Designing a minibinder against a Rieske domain-containing protein

How can a small helical protein grip a surface made mostly of loops, where nonpolar side chains lie among charges and exposed backbone groups? Covering the nonpolar parts is favorable, but polar groups stripped of water need new partners. This is the problem posed by the target, a Rieske domain-containing protein from Hyphomicrobiaceae. All structures and binding effects here are computed rather than measured, and may be mistaken.

Target sequence: MAIPALPSALANAALDAASMRPQPGDLLVFMIGENQGETIAPSQVEVGARPILAYPMDPVTKTLRDGSRFNIIAVGRLDPSEIEDDTKPLSADGVVAYSAVCTHNGCIITENNDTHHEFVCNCHGSTFDVGNKGKIVVGPATRRLAILPLKLADGNVTVAADFDGRLGPPRE

Starting binder, 65 residues: QLSREDYYFMFSLVRLYQQDPANRKAIARALRRNGITEEQIEAGPAVPEVSFDALDRYLEELARQ

In silico complex, binder last:
């Protein structure tokens, strides 16, 4: 046998891993910008700033889960007093994370507004309450963003569980 | 063969690199990882600077065919 099966199995496993949903223990990595490819530290998430776009990454294998647009994450930070009680357990030191895929037509959410606690999709202005499980504030979107549960582990913002909620626009 | 959702995904990301060209490589990677080729990007309408009204009209026109 000139070609072992193992290299093909490893290549398939890597492709599968990149397309997996966020997993408990994953770190968050900058998707764009000057820090692209680096792990997001809690100190880098400024209260009230525009969302940081991120991918989850397996901290053991260093596999970046960039194989699906539905793994693009919008990361924000609020003063804990602005986070509702049922949302706070899903946050890590004020850091909250949501699917970046707008529930209207699937644009990537990149903005906030002057309230500093609402994410805004630039495509049509759909607006989501960052401190309240991503619930709709202004349409045309009609469904909240899925929230990505976070925790602190050894001082790192880490994924606690897969997205809570449906991802993206209504299915056809 | 791009879906409506593919067009909105593509155009929302392309707008980011128009705002900051340093993001071009990262955004091109994200589009390719999601099955959107450079040929498909080039074949689409220009990304509007201010709104997605032109994209909405383009997709409505495409649906009439």
């Amino acid at each position: 046998m000139a070609i072992p099966a193992l290299p093909s199995a490893l290549a398939n496993a890597a492709l599968d891993a990149a397309s997996m949903r966020p997993q408990p223990g994953d770190l968050l990595v900058f998707m764009i910008g000057e820090n692209q490819g680096e792990t997001i530290a809690p100190s880098q998430v400024e209260v009230g700033a525009r969302p940081i776009l991120a991918y989850p990454m397996d901290p053991v294998t260093k596999t970046l889960r960039d194989g699906s647009r539905f793994n693009i994450i919008a990361v924000g930070r609020l003063d804990p007093s602005e986070i509702e009680d049922d949302t706070k357990p899903l946050s890590a030191d004020g850091v909250v994370a949501y699917s970046a895929v707008c529930t209207h037509n699937g644009c990537i959410i990149t903005e906030n507004n002057d309230t500093h606690h609402e994410f805004v999709c630039n495509c049509h202005g759909s607006t989501f309450d960052v401190g309240n499980k991503g619930k709709i504030v202004v349409g045309p979107a009609t469904r909240r963003l899925a929230i990505l549960p976070l925790k602190l582990a050894d001082g790192n913002v880490t994924v606690a569980a897969d997205f809570d909620g449906r991802l993206g626009p209504p299915r056809e | 063969q791009l879906s409506r959702e593919d067009y909105y995904f593509m155009f929302s990301l392309v707008r980011l690199y128009q705002q900051d060209p340093a993001n071009r490589k990262a955004i091109a990677r994200a589009l390719r990882r999601n099955g959107i080729t450079e040929e498909q990007i080039e074949a689409g309408p220009a990304v509007p600077e201010v709104s997605f009204d032109a994209l909405d009209r383009y997709l409505e026109e495409l649906a009439r065919q």

Each variant is made from the incumbent, the best design so far, and compared with it. Residues belong to the binder unless marked as the target's.

1. Does glutamine in place of Arg29 raise, lower or preserve binding? Prediction: it preserves it. Arg29, in helix 2, forms a salt bridge with target Asp66, whereas glutamine only grazes target Gln36 and Asp66. The bridge seems dispensable, perhaps because Arg33 also pairs with that aspartate. The starting design remains the incumbent.

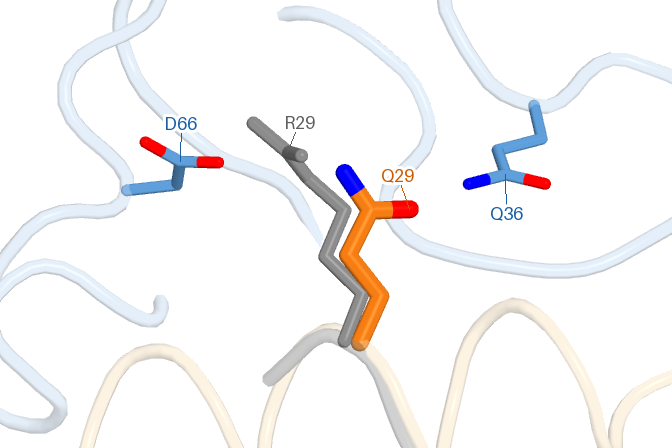
Glutamine in place of Arg29 near target Gln36 and Asp66, with the old side chain gray, the new one orange and target residues blue. In every panel, a dashed line is a polar contact in that particular model; a bond that most other predictions lack is treated as absent in the text.

2. How does a variant with proline in place of Asp6 and methionine in place of Arg15 rank against the incumbent? Prediction: below it. Both positions lie in helix 1. Asp6's salt bridge with target Arg69 and Arg15's faint contact with target Asn122 disappear. The binder shifts, Glu5 takes over the bridge, and Ser12 leaves target Cys107. Proline, which lacks a backbone NH, may disturb the helix, but neither mutation is tested alone. Both are dropped.

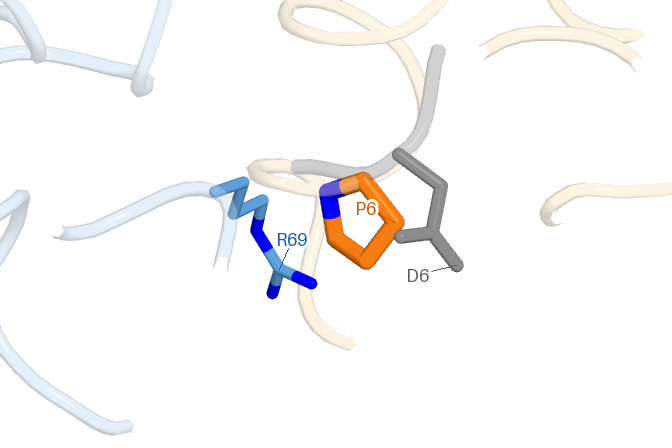
Proline in place of Asp6, with target Arg69.

3. Can phenylalanine in place of Ile36 be regarded as beneficial? Prediction: yes. Isoleucine at this loop position makes no lasting target contact, and the ring just reaches target Arg69. So light a touch hardly explains the gain, though the ring might also steady the binder's loop. This variant becomes the incumbent.

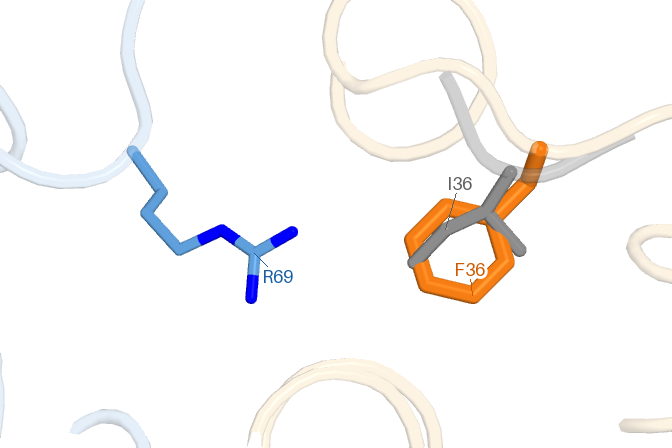
Phenylalanine in place of Ile36, with target Arg69.

4. With alanine in place of Ser12 and tyrosine in place of Asn34, does the variant retain, exceed or fall short of the incumbent's binding? Prediction: it falls short. Ser12, in helix 1, rests on target Cys107 and hydrogen-bonds to the backbone of target Ile108; alanine merely packs against Ile108. In helix 2, tyrosine trades Asn34's bond to the backbone of target Arg69 for bonds to target Tyr55 and the Asp66 backbone. The new contacts bring no net benefit, and either mutation could be responsible. Neither is kept.

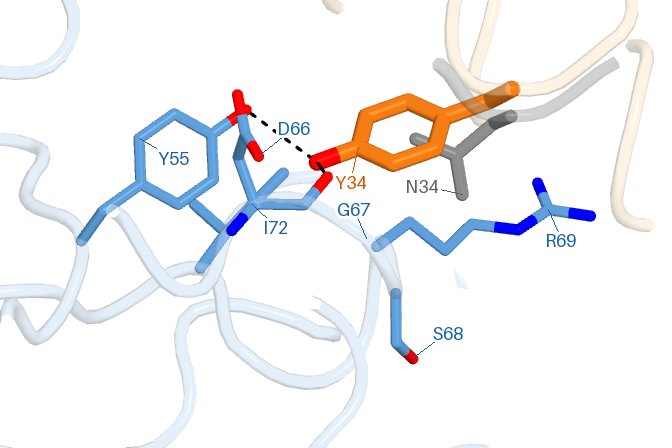
Tyrosine in place of Asn34, with target Tyr55, Asp66, Ser68 and Arg69.

5. Should we expect serine in place of Ala46 and alanine in place of Arg57 to leave binding intact or change it? Prediction: they change it for the better. These positions, in helices 3 and 4, have no steady target contact before or after. Elsewhere, Phe11 gains contact with target Cys123, and Ser12 and Leu16 pack against target Ile108, while Asn34 releases target Arg69. The effect appears indirect and cannot be assigned to one mutation. Both are carried forward.

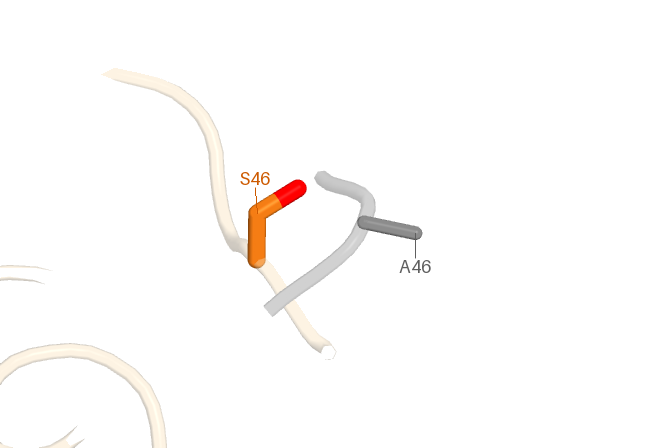
Serine in place of Ala46, with no target residue near enough to draw.

6. Do valine in place of Ala30 and methionine in place of Pro45 raise, lower or preserve binding? Prediction: they raise it. Valine in helix 2 reaches target Met31, which alanine does not, while position 45 in helix 3 stays off the target. Leu16 now meets target Ile32, Gln19 bonds to target Arg50, and Asn34 regains its backbone bond, although the previous variant's new packing is lost. Added nonpolar contact is a plausible cause, but removing a helical proline may also help. Both mutations join the incumbent.

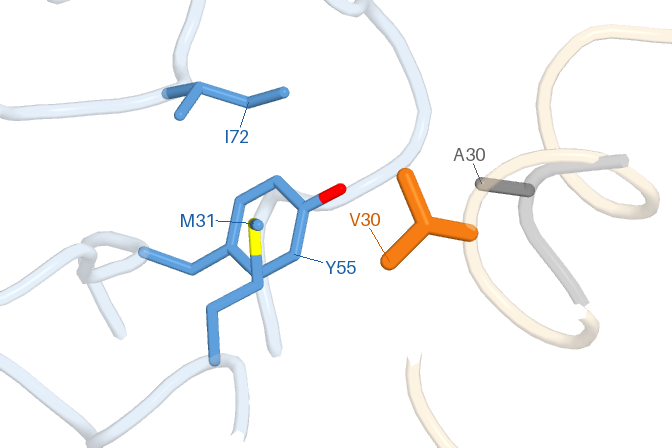
Valine in place of Ala30, with target Met31, Tyr55 and Ile72.

7. Where does the variant with lysine in place of Leu13 rank? Prediction: far below the incumbent. Leu13, in helix 1, packs against target Ile108, while lysine only brushes target Met31, Leu53 and Ile108. The binder shifts, separating Leu16 from target Ile32 and Gln19 from target Arg50. A charge is probably costly among these nonpolar neighbors, which cannot replace its water. Leucine stays.

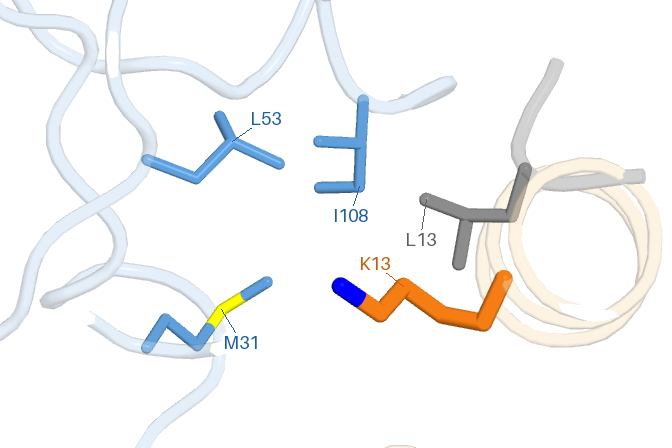
Lysine in place of Leu13, with target Met31, Leu53 and Ile108.

8. Are tyrosine in place of Arg15 and threonine in place of Asn23 beneficial? Prediction: no, together they are inconsequential. Tyrosine lies against target Asn122 more fully than arginine does. In helix 2, threonine gives up Asn23's bond to the backbone of target Gly33 and most of its contact with target Ile32. A gain and a loss may cancel, or both may be minor. The incumbent stands.

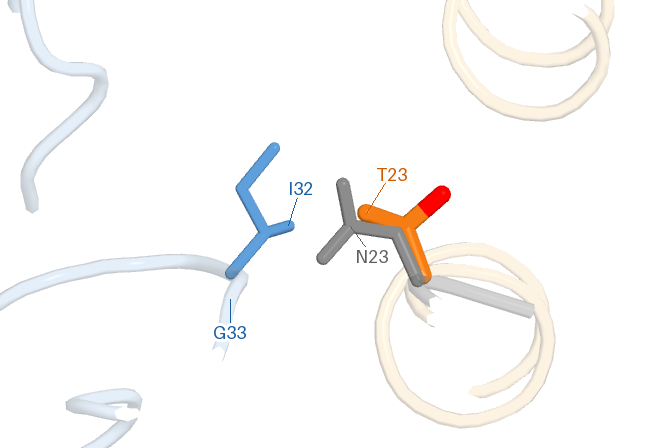
Threonine in place of Asn23, with target Ile32 and Gly33.

9. Does a variant with isoleucine in place of Phe9 and aspartate in place of Ser12 retain, exceed or fall short of the incumbent's binding? Prediction: it falls far short. Phe9, in helix 1, spans target Arg69, Ile72 and Ile108, and the smaller isoleucine misses Ile72. Aspartate keeps the backbone bond to target Ile108 but loses target Cys107. Leu13 and Leu16 also lose packing, and a new salt bridge from Arg15 to target Glu111 does not compensate. Lost ring contact and a partly buried charge are both plausible causes. Both mutations are discarded.

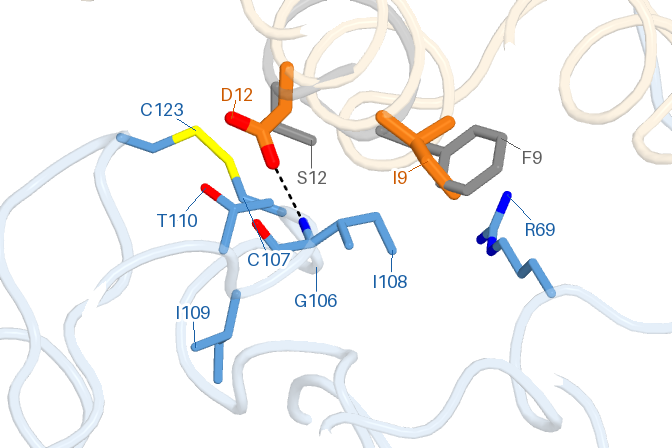
Isoleucine in place of Phe9 and aspartate in place of Ser12, with target Arg69, Cys107 and Ile108.

10. Will tyrosine in place of Phe36 and asparagine in place of Phe52 leave binding intact or change it? Prediction: they change it for the worse. Tyr36 grazes target Arg69 much as phenylalanine does. In helix 4, asparagine still touches target Cys123 and adds bonds to the backbone of target Asn122 and Cys123. These may not repay the loss of a nonpolar ring, though the hydroxyl at position 36 could also be at fault. Both phenylalanines stay.

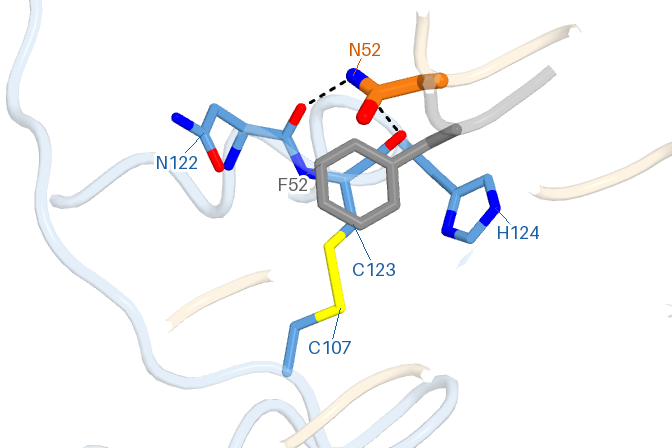
Asparagine in place of Phe52, with target Asn122, Cys123 and His124.

11. Does glutamine in place of Asp56 raise, lower or preserve binding? Prediction: it preserves it. Asp56, in helix 4, hydrogen-bonds to target His124, while glutamine makes no steady contact. Phe11 replaces Phe52 against target Cys123, and Arg15 bonds to target Asn122. The histidine bond seems expendable, perhaps because these contacts make up for it. The incumbent is unchanged.

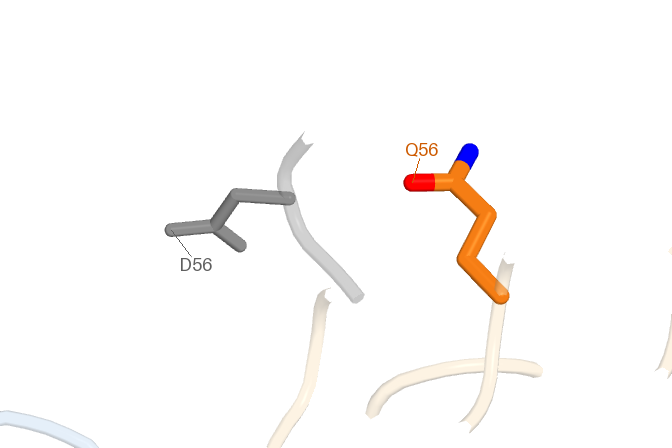
Glutamine in place of Asp56, with the old binder overlaid on the new pose and no target residue near enough to draw.

12. How does a variant with alanine in place of Leu16 and glutamate in place of Asp56 rank? Prediction: below the incumbent. Leu16, in helix 1, spans target Ile32 and Thr110, but alanine reaches only Thr110, and Tyr17 moves in against both. Glutamate loses the bond to target His124. Since glutamine is tolerated at position 56, the smaller side chain at 16 is the likelier cause, though this is not isolated. Neither mutation is kept.

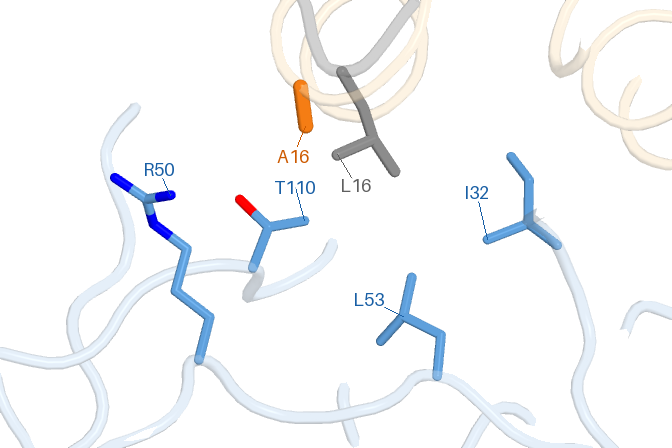
Alanine in place of Leu16, with target Ile32, Leu53 and Thr110.

13. Can glutamate in place of Gln19 be regarded as beneficial? Prediction: no, it is inconsequential. Gln19, in helix 1, hydrogen-bonds to both target Arg50 and Glu111. Glutamate forms a salt bridge with the first but brings a like charge near the second, so attraction and repulsion plausibly cancel. Glutamine stays.

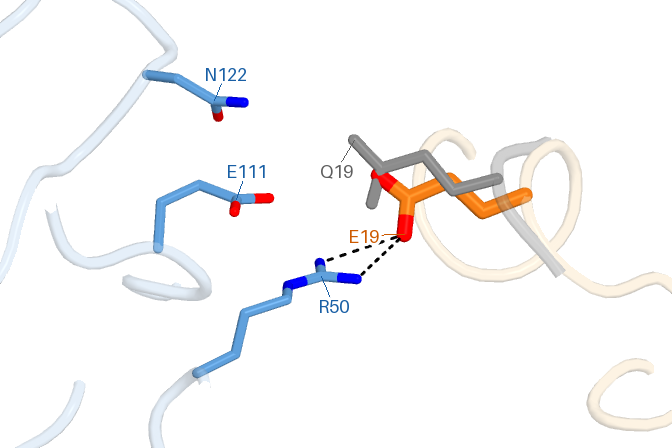
Glutamate in place of Gln19, with target Arg50 and Glu111.

14. With serine in place of Ala26 and tryptophan in place of Arg29, does the variant retain, exceed or fall short of the incumbent's binding? Prediction: it retains it. Serine keeps alanine's contact with target Ile32 and takes over Asn23's bond to the backbone of target Gly33. Tryptophan lies against target Asp66 with no salt bridge, again suggesting that position 29 is permissive. Asn34 also loses its backbone bond. The incumbent stands.

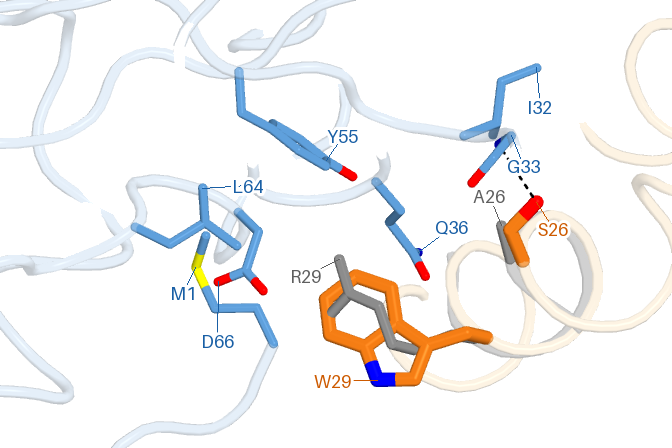
Serine in place of Ala26 and tryptophan in place of Arg29, with target Ile32, Gly33 and Asp66.

15. Should we expect arginine in place of Asn34 and tyrosine in place of Phe52 to leave binding intact or change it? Prediction: they change it for the worse. Arginine bonds to the backbone of target Asp66 and Gly67 instead of Arg69, and tyrosine extends the ring's contact from target Cys123 to Asn122. Leu16 slips off target Ile32. Bulk at position 34 or polarity at 52 could be the cost; the contacts do not settle which. Both are dropped.

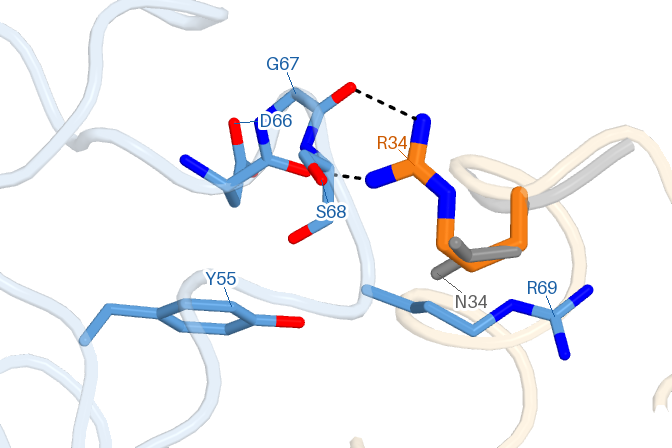
Arginine in place of Asn34, with target Asp66, Gly67, Ser68 and Arg69.

16. Do alanine in place of Ser12 and leucine in place of Asp56 raise, lower or preserve binding? Prediction: they lower it. Alanine again loses target Cys107 and the backbone bond to target Ile108, while leucine only skims target Cys123 and His124. Leu13 and Phe52 lose their packing too. Every variant replacing Ser12 fares worse, suggesting that a small neutral hydroxyl fits there, but each carries a second mutation. Neither change is kept.

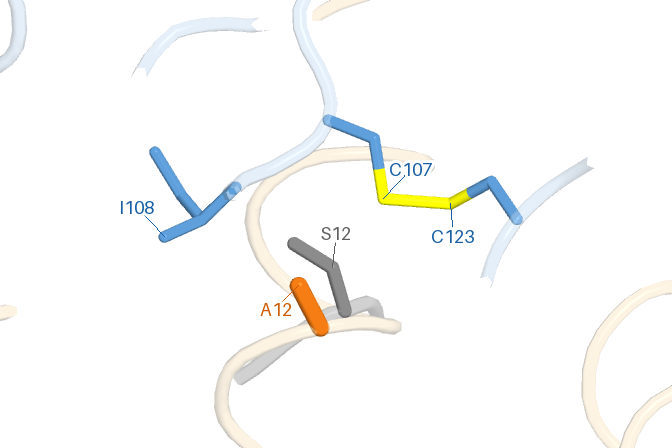
Alanine in place of Ser12, with target Cys107, Ile108 and Cys123.

The best design overall is variant 6, which carries Val30, Phe36, Met45, Ser46 and Ala57. It is predicted to bind far better than the starting design, and its interface is modelled with confidence.

Final sequence: QLSREDYYFMFSLVRLYQQDPANRKAIARVLRRNGFTEEQIEAGMSVPEVSFDALDAYLEELARQ

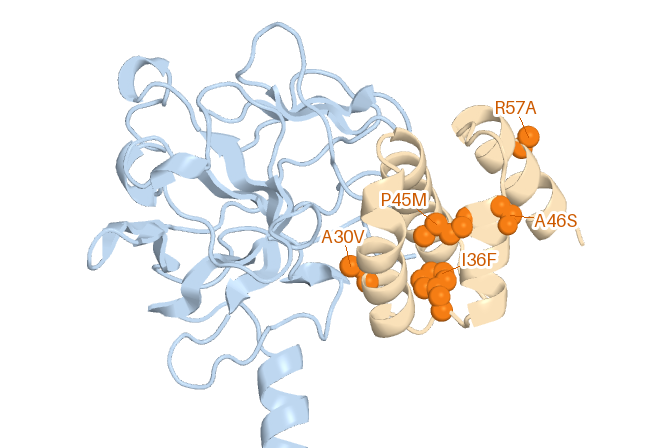
The final complex, with the target pale blue, the binder pale orange and side chains that differ from the start as orange spheres.

What does this target want? The predictions favor a nonpolar face on helix 1, with Phe9 over target Ile72 and Ile108, Leu13 on target Ile108, and Leu16 on target Ile32 and Thr110. They favor small, neutral Ser12 bonding to the target's backbone beside that face, and compact Asn34 and nonpolar Phe52 on the flanks. Of these, only Leu13 is tested alone. Phenylalanine is preferred to isoleucine at position 36, and the best design also has Val30 against target Met31, together with mutations away from the interface.

Positions 19, 29 and 56 tolerate some substitution, and extra hydrogen bonds or salt bridges bring no reliable predicted gain. The clearest thing to avoid is a charge at position 13. On the weaker evidence of paired mutations, the predictions also discourage aspartate or alanine at 12, smaller side chains at 9 and 16, bulky ones at 34, polar ones at 52, and proline at 6.